# Designing a minibinder for a Balneolales pyrophosphokinase

The target is 2-amino-4-hydroxy-6-hydroxymethyldihydropteridine pyrophosphokinase from Balneolales.

Target sequence: MAQVVVALGSNLGDRRAHLASAKAFLSTLSSTPVAASAIYETEPVGEISTRTYFNAVCSFRTDLPPFSLLEQLKMYENHHGRDAEAPRWSNRTIDLDIIDYDRMVIARQRLHVPHPEYSKRLFVLCPLQEIHPDWTDLRTGRTIDEMITVSPKIEVFKTDLNW

Starting binder sequence: SKDELRAELLRQFEEEMAKGANKNYLNSMYYLPPDDPEAIAIHAAVDKAFDDFYEFLDELMEAL

Every structure and outcome here comes from a computer prediction of the interface, with nothing measured in a laboratory.

## The first helix and the edges of the site

Round 1 makes three swaps in the binder: Arg6Asp, Ala7Leu and Ser28Glu. In the first helix, Arg6 forms a salt bridge with the target's Glu71, and Ala7 grazes Glu71 and Gln72. Ser28, in the second helix, brushes the target's Arg108. Is binding better afterwards, or not?

It is predicted to be far worse, so the starting design remains the parent, the best so far on which each round builds. No reliable bound arrangement emerges. Replacing an attraction to Glu71 with a like charge is a plausible cause, but the three swaps cannot be separated.

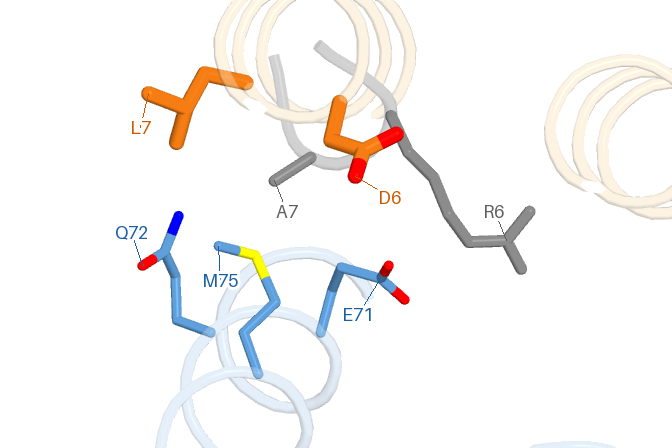
Ala7Leu and Arg6Asp are overlaid on the parent's pose near the target's Glu71, Gln72 and Met75, with old side chains gray, new ones orange and target residues blue. Dashes in these pictures mark polar contacts in a single prediction; the discussion ignores those that don't recur across predictions.

In round 2, Tyr54Gln replaces a ring in the binder's third helix that lies against the target's Arg110. How would you characterise the effect?

It is strongly unfavourable in the prediction, which cannot place the binder with any certainty. An aromatic ring offers arginine a broad, flat surface, and a flexible glutamine is probably a poor substitute.

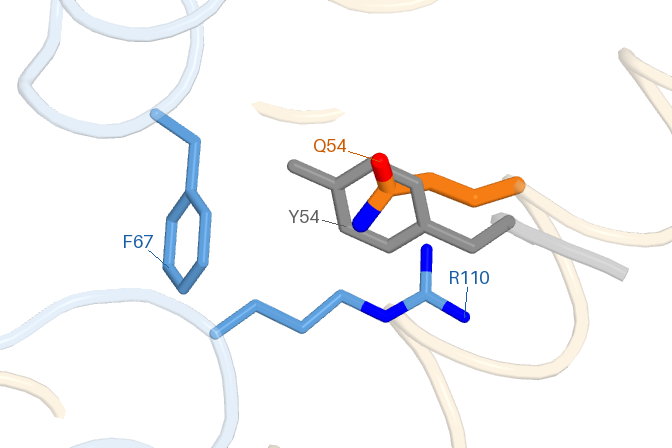
Tyr54Gln is shown with the target's Phe67 and Arg110.

Round 3 tries Glu14Pro in the first helix. The binder's Glu14 rests against the target's Pro65, Pro66 and Phe67, and hydrogen-bonds to the backbone of Phe67 and Ser68 as well as the Ser68 side chain. Better binder, worse binder, or equivalent?

The model makes it a much worse binder, with no convincing complex. Proline cannot reproduce those side-chain hydrogen bonds and tends to disrupt a helix, so both the contact and its support may suffer.

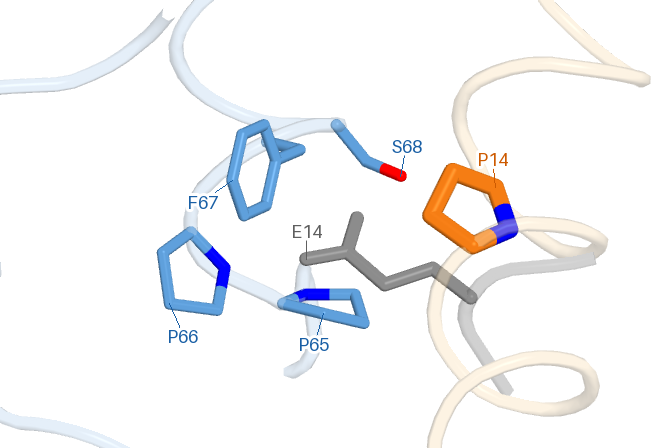
Glu14Pro is overlaid on the parent's pose beside the target's Pro65, Pro66, Phe67 and Ser68.

Round 4 combines Arg6Asn, Arg11Leu and Pro33Tyr. The binder's Arg6 pairs with the target's Glu71, Arg11 leans on the target's Leu64 and Ser68, and Pro33 sits in a loop without lasting contact. Is this likely to hurt?

Yes, it likely hurts a great deal, and no dependable binding mode appears. As in round 1, the salt bridge is removed, which casts suspicion on position 6 without isolating it.

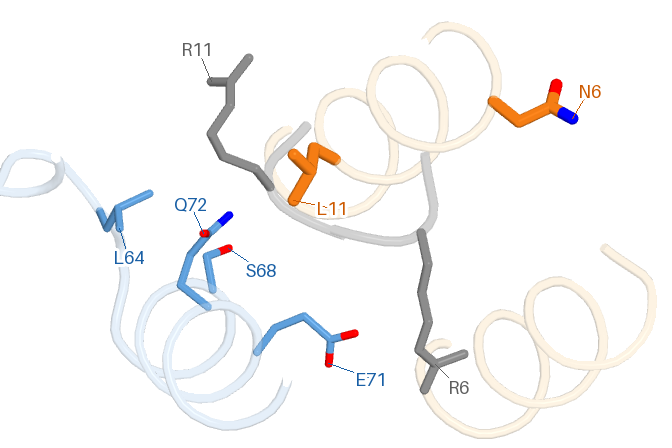
Arg11Leu and Arg6Asn are overlaid on the parent's pose near the target's Leu64, Ser68, Glu71 and Gln72.

## Around the target's Arg108 and Ser68

Round 5 makes the swap His43Asn in the third helix, where the binder's histidine touches and hydrogen-bonds to the target's Arg108. Does binding improve, or not?

Yes, it is predicted to improve, and this variant becomes the parent. Asn43 keeps both interactions, while the binder's Val46 now meets Arg108 too. The compact amide may let the arginine settle closer to the helix.

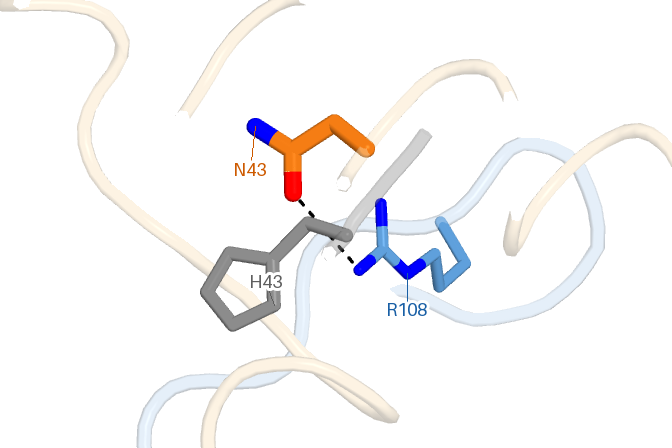
His43Asn is shown with the target's Arg108.

Round 6 applies Glu14Pro to this new parent, in which Glu14 still lies along the target's Pro65 to Phe67 and hydrogen-bonds to Phe67 and Ser68. What is the effect now?

Predicted binding again suffers badly, with no credible docked structure. The gain at position 43 apparently cannot compensate for a proline here.

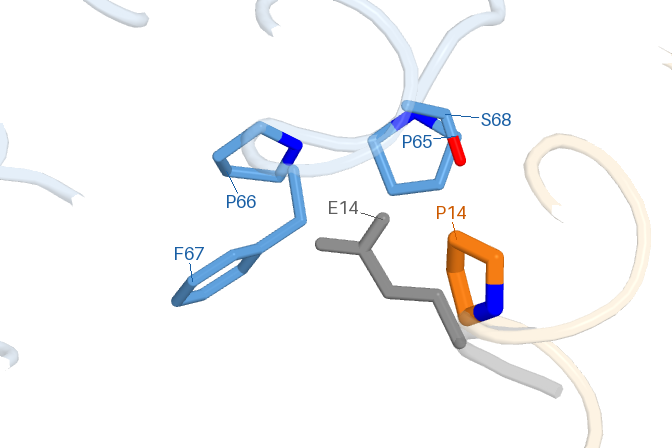
Glu14Pro is superimposed on the parent's pose next to the target's Pro65, Pro66, Phe67 and Ser68.

In round 7, Asn43Glu puts a negative charge where the binder's asparagine touches and hydrogen-bonds to the target's Arg108. Does that give a better, worse or equivalent binder?

It gives a far worse one in the model. Glu43 only skims Arg108, the hydrogen bond disappears, and Val46 loses its contact with the arginine. Opposite charges do not guarantee a salt bridge, and this site seems to care more about side-chain geometry.

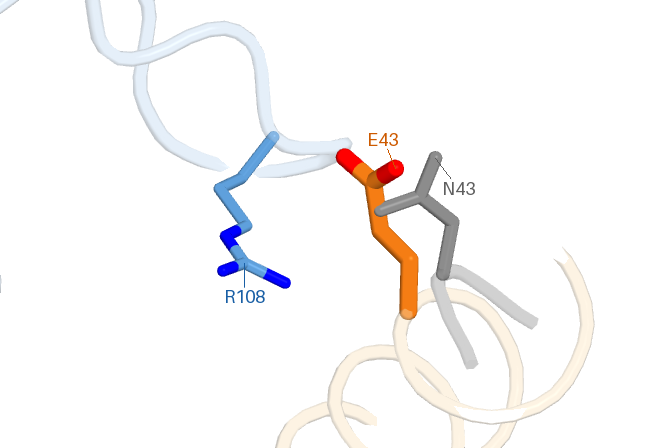
Asn43Glu is shown with the target's Arg108.

Round 8 brings together Asp3Glu, Glu14Asp and Asn43Gln. In this parent, Asp3 in the first helix touches the target's Met75 and hydrogen-bonds to its His79. Glu14 holds the target's Pro65 to Ser68 stretch, and Asn43 bonds to its Arg108. Should we expect harm?

Yes, severe harm is predicted, and the binder finds no trustworthy position. Each swap keeps its functional group but changes its reach by one carbon. That suggests length matters, though this round cannot say where.

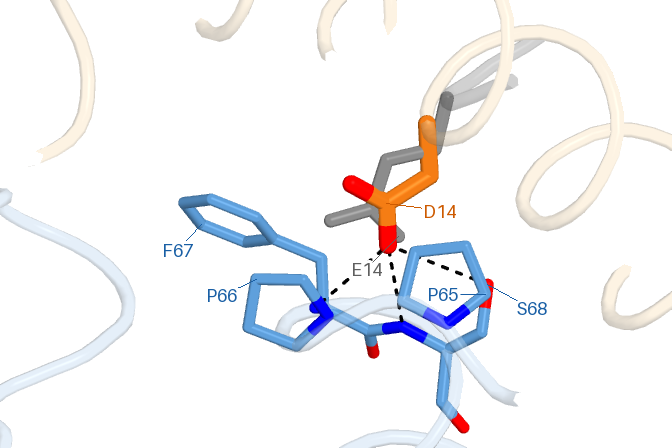
Glu14Asp is shown with the target's Pro65, Pro66, Phe67 and Ser68.

Round 9 tests Val46Ile, enlarging a third-helix side chain that touches the target's Arg108. Is binding any better?

It is better, according to the prediction, and the swap is carried forward. Ile46 stays against Arg108, and its extra carbon may cover the arginine's hydrocarbon stem more fully. Asn43 keeps its hydrogen bond but loses its close packing, while the binder's Arg11 moves from the target's Leu64 to Pro65.

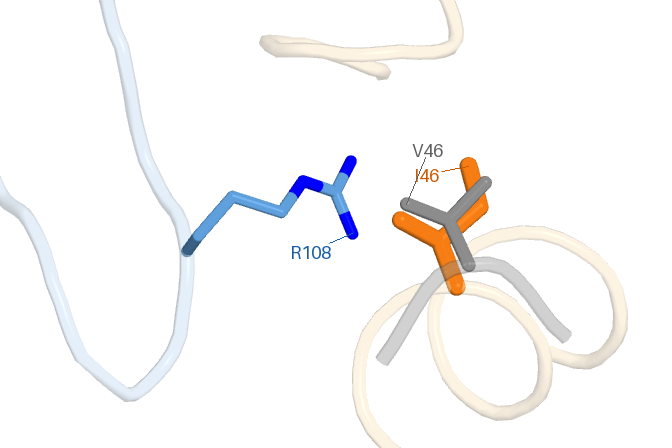
Val46Ile is shown with the target's Arg108.

## The second helix and the target's Phe67 and Glu71

Round 10 combines Asp3Glu, Tyr30Phe and Ile46Val. Asp3 contacts the target's Met75 and His79, and Ile46 its Arg108. Tyr30, in the second helix, nestles among the target's Pro66, Phe67, Met104 and Ile106 and shares a backbone hydrogen bond with Ala107. How would you describe the effect?

It is unfavourable, with weaker binding predicted. Glu3 keeps Met75 but loses His79, and Val46 still touches Arg108. Phe30 makes no stable contact, and the binder's Tyr25 and Leu26 meet the target's Phe67 and Pro66 instead. The missing hydroxyl may matter, but this round also undoes the previous gain, so the blame cannot be assigned.

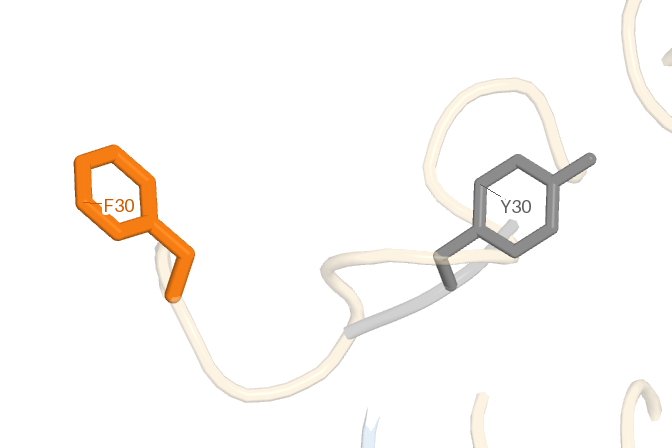
Tyr30Phe is shown with the parent overlaid on the variant's pose and no target residue near enough to draw.

Round 11 tries Met29Val in the second helix, where the binder's Met29 hydrogen-bonds through its backbone to the target's Arg108. Is the result better, worse or equivalent?

It is about equivalent in the model, so the parent stays. Val29 has no persistent contact, and Tyr30 gives up the target's Pro66 and Phe67 as the binder's Tyr25 and Leu26 move onto them. The new contacts may offset the lost ones.

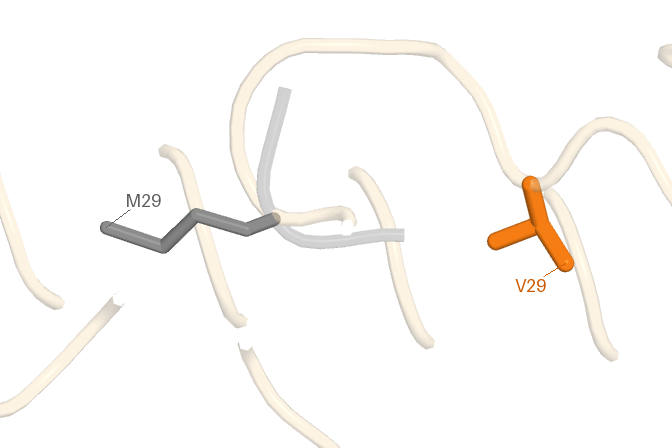
Met29Val is shown with the parent overlaid on the variant's pose and no target residue within drawing range.

Round 12 makes Arg6Leu alone, replacing the binder's salt-bridge partner for the target's Glu71. Will the interaction be hurt?

Yes, and heavily, by the prediction. Leu6 does not engage the target, the binder's Arg11 leaves the target's Pro65, and Tyr54 loses a contact it has gained with the target's Phe67. Position 6 is now isolated, and together with rounds 1 and 4 the result points to a need for a long, positive side chain.

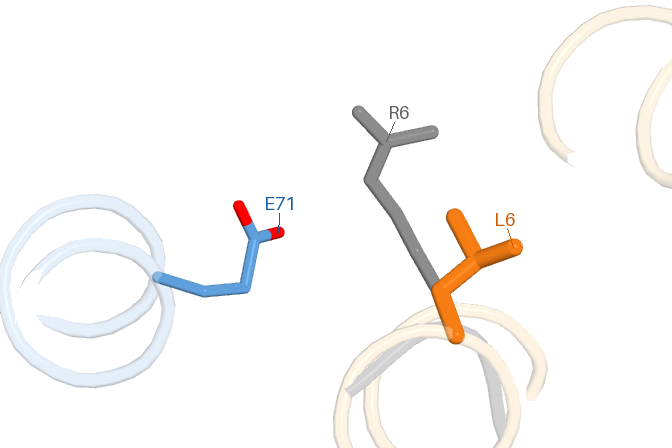
Arg6Leu is shown with the target's Glu71.

Round 13 changes three aromatic residues with Tyr30Glu, Phe50Met and Tyr54Phe. Tyr30 occupies the target's patch of Pro66, Phe67, Met104 and Ile106. In the third helix, Phe50 touches the target's Phe67, and Tyr54 spans Phe67 and Arg110. Is binding better, or not?

It is not: the modelled binding is worse, and the binder shifts. Met50 and Phe54 retain their partners, but Glu30 comes away, with Tyr25 and Leu26 again stepping in. A charge probably suits that nonpolar patch poorly, although the other swaps may contribute.

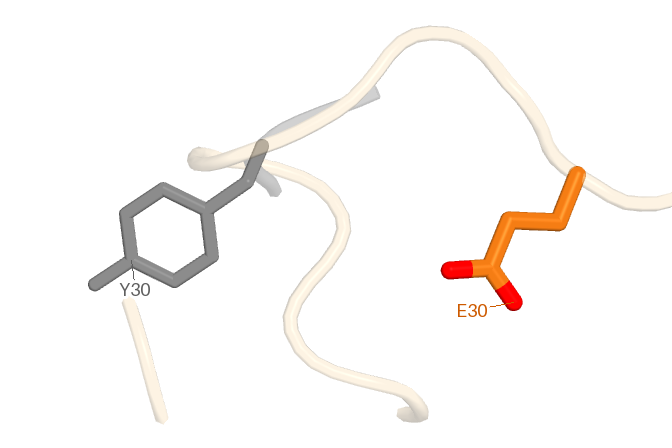
Tyr30Glu is shown with the parent overlaid on the variant's pose and no target residue close enough to include.

## Beside the target's Pro65

Round 14 introduces Ala18Lys, Tyr25Asp and Met29Val. In the parent, neither Ala18 in the first helix nor Tyr25 in the following loop has a lasting target contact, while the Met29 backbone bonds to the target's Arg108. What effect would you expect?

The computed effect is favourable, and all three swaps enter the parent. Lys18 just reaches the target's Pro65, Asp25 stays clear, and Val29 keeps the backbone bond. These contacts do little to explain the gain. Met29Val alone was neutral, so the other swaps or the combination probably matter. Perhaps losing Tyr25 discourages the alternative arrangement seen in rounds 10, 11 and 13.

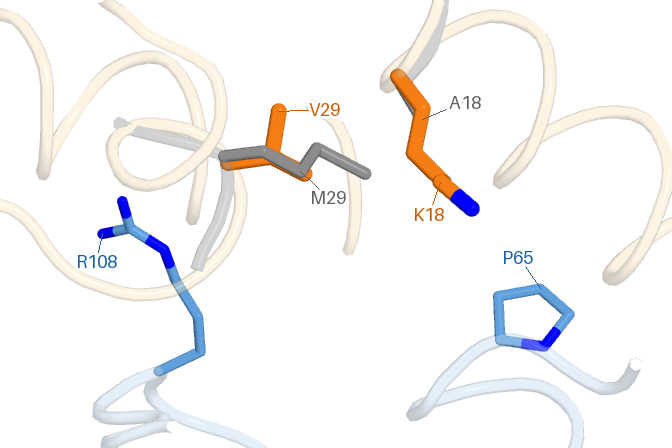
Met29Val and Ala18Lys are shown with the target's Pro65 and Arg108.

In round 15, Glu15Leu replaces a first-helix residue that only grazes the target's Pro65. Is this binder better, worse or equivalent?

It is essentially equivalent in the prediction, and the swap is not kept. Leu15 is just as marginal a contact, so its nonpolar surface probably has little to bury itself against.

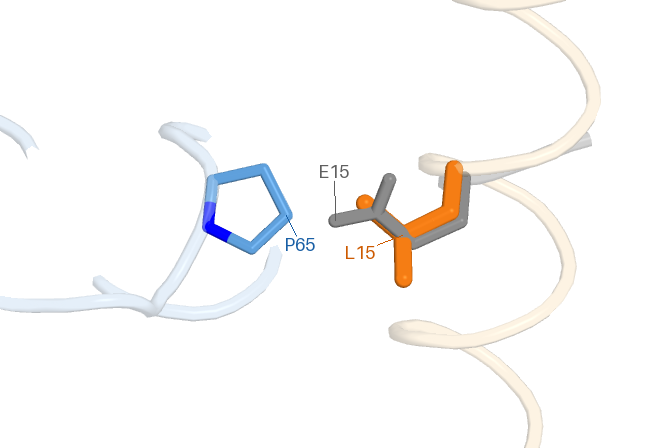
Glu15Leu is shown with the target's Pro65.

Round 16 takes Glu14Asp by itself, shortening the binder residue that lies along the target's Pro65 to Phe67 and hydrogen-bonds to Phe67 and Ser68. Is that likely to do damage?

Yes, the predicted damage is large. Asp14 keeps the hydrogen bonds but loses Pro66, and the binder's Glu15 closes on Pro65. Farther off, Asp3 loses its packing with the target's His79, and the binder's Asp47 loses a hydrogen bond to the target's Gln109 backbone. The shorter side chain may pull the binder out of position to make its bonds. This swap could also account for round 8.

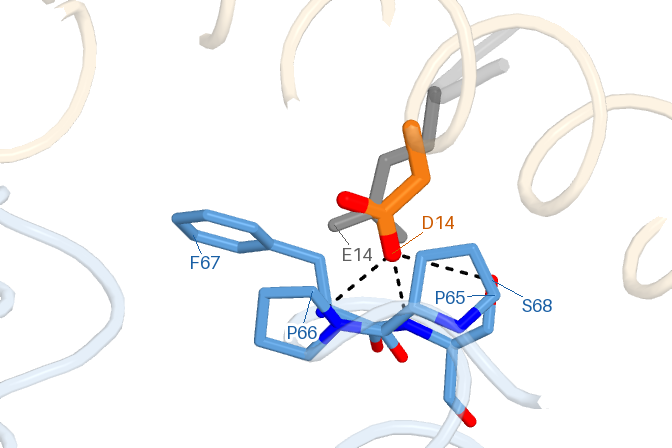
Glu14Asp is shown beside the target's Pro65, Pro66, Phe67 and Ser68.

## Along the target's Val105 to Arg110

Round 17 tries Tyr31Leu in the loop after the second helix, where the binder's tyrosine lies over the target's Val105 and Ala107. Is binding improved?

No, it is predicted to be worse. Leu31 reaches Val105 but not Ala107, and an added backbone hydrogen bond between the binder's Asn43 and the target's Arg108 does not make up the difference. The broader ring seems to cover this surface better.

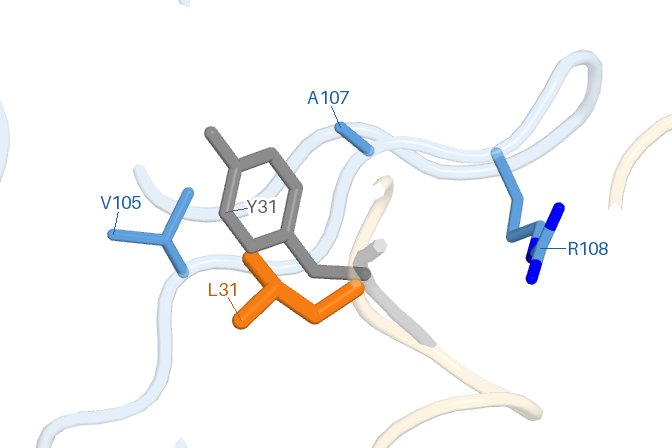
Tyr31Leu is shown with the target's Val105, Ala107 and Arg108.

Round 18 makes Tyr54Glu, placing an acid where the binder's ring spans the target's Phe67 and Arg110. How does that affect binding?

Very unfavourably, the model says. Glu54 does form a salt bridge with Arg110, which the binder's Phe50 now touches too, but it loses Phe67 and sits near the target's like-charged Glu71. Repulsion may contribute, yet neutral glutamine also fared badly in round 2, so the missing ring is the likelier common cause.

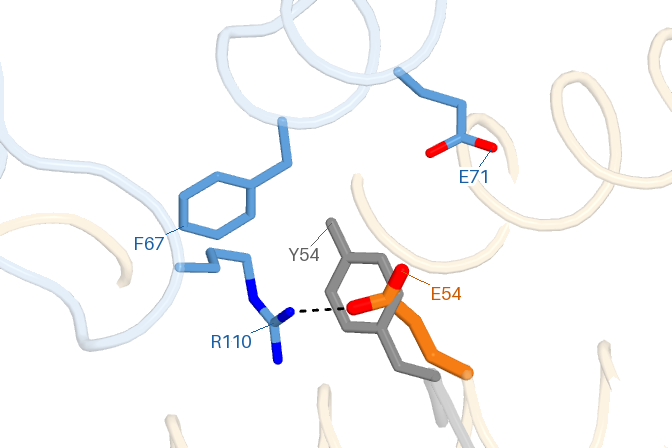
Tyr54Glu is shown with the target's Phe67, Glu71 and Arg110.

Round 19 tests Asp51Tyr in the third helix, where the binder's aspartate forms a salt bridge with the target's Arg110. Better, worse or equivalent?

Predicted binding is roughly equivalent, and the parent stands. Tyr51 merely brushes the target's Gln109, Asp47 loses its bond to that residue's backbone, and the binder's Arg6 ends up near the like-charged Arg110. The contacts do not explain why this costs so little, but the salt bridge appears dispensable.

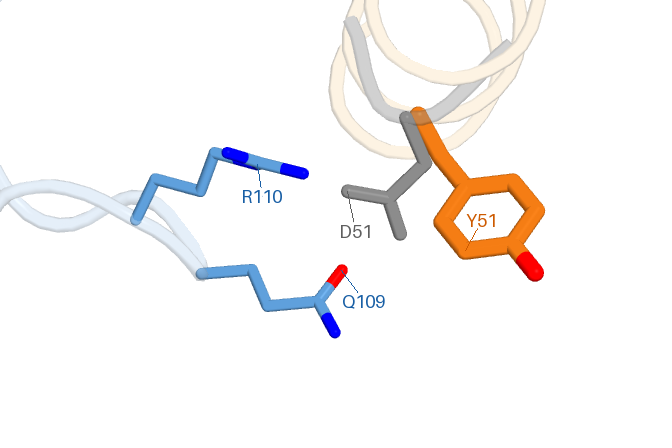
Asp51Tyr is shown with the target's Gln109 and Arg110.

## What the target asks of a binder

The best design overall comes from round 14 and carries Ala18Lys, Tyr25Asp, Met29Val, His43Asn and Val46Ile. It is predicted to bind far better than the start, with a confidently modelled interface.

Final binder sequence: SKDELRAELLRQFEEEMKKGANKNDLNSVYYLPPDDPEAIAINAAIDKAFDDFYEFLDELMEAL

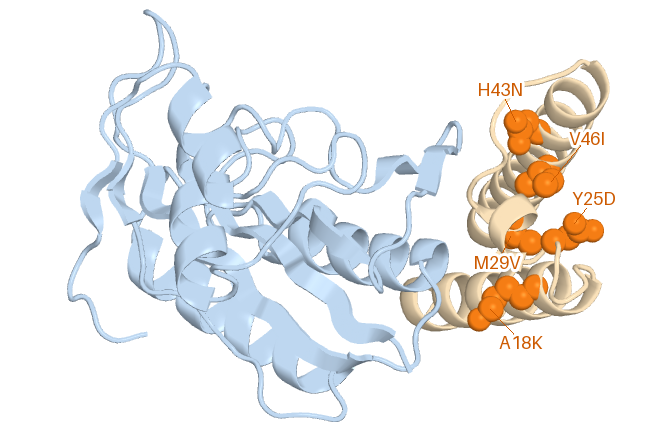
The final complex is shown with the target pale blue, the binder pale orange and side chains that differ from the start as orange spheres.

On the binder's first helix, the predictions favor arginine at 6, facing the target's Glu71, and a full-length glutamate at 14, bonding to the target's Phe67 and Ser68. Around the target's Arg108, they favor a compact, neutral asparagine at 43 and isoleucine at 46.

They also favor aromatic cover: the binder's Tyr54 across the target's Phe67 and Arg110, and Tyr31 over its Val105 and Ala107. Tyr30 in the nonpolar patch and Phe50 against the target's Phe67 look worth keeping, though neither is tested alone. Lys18, Asp25 and Val29 are supported only as a group, while positions 15 and 51 tolerate the swaps tried.

The predictions argue against removing the positive charge at 6, putting aspartate or proline at 14, and trading the ring at 31 for leucine or the one at 54 for a polar chain. They also discourage glutamate at 43 or 54, even with a target arginine next door: at these positions, fit appears to count for more than opposite charge.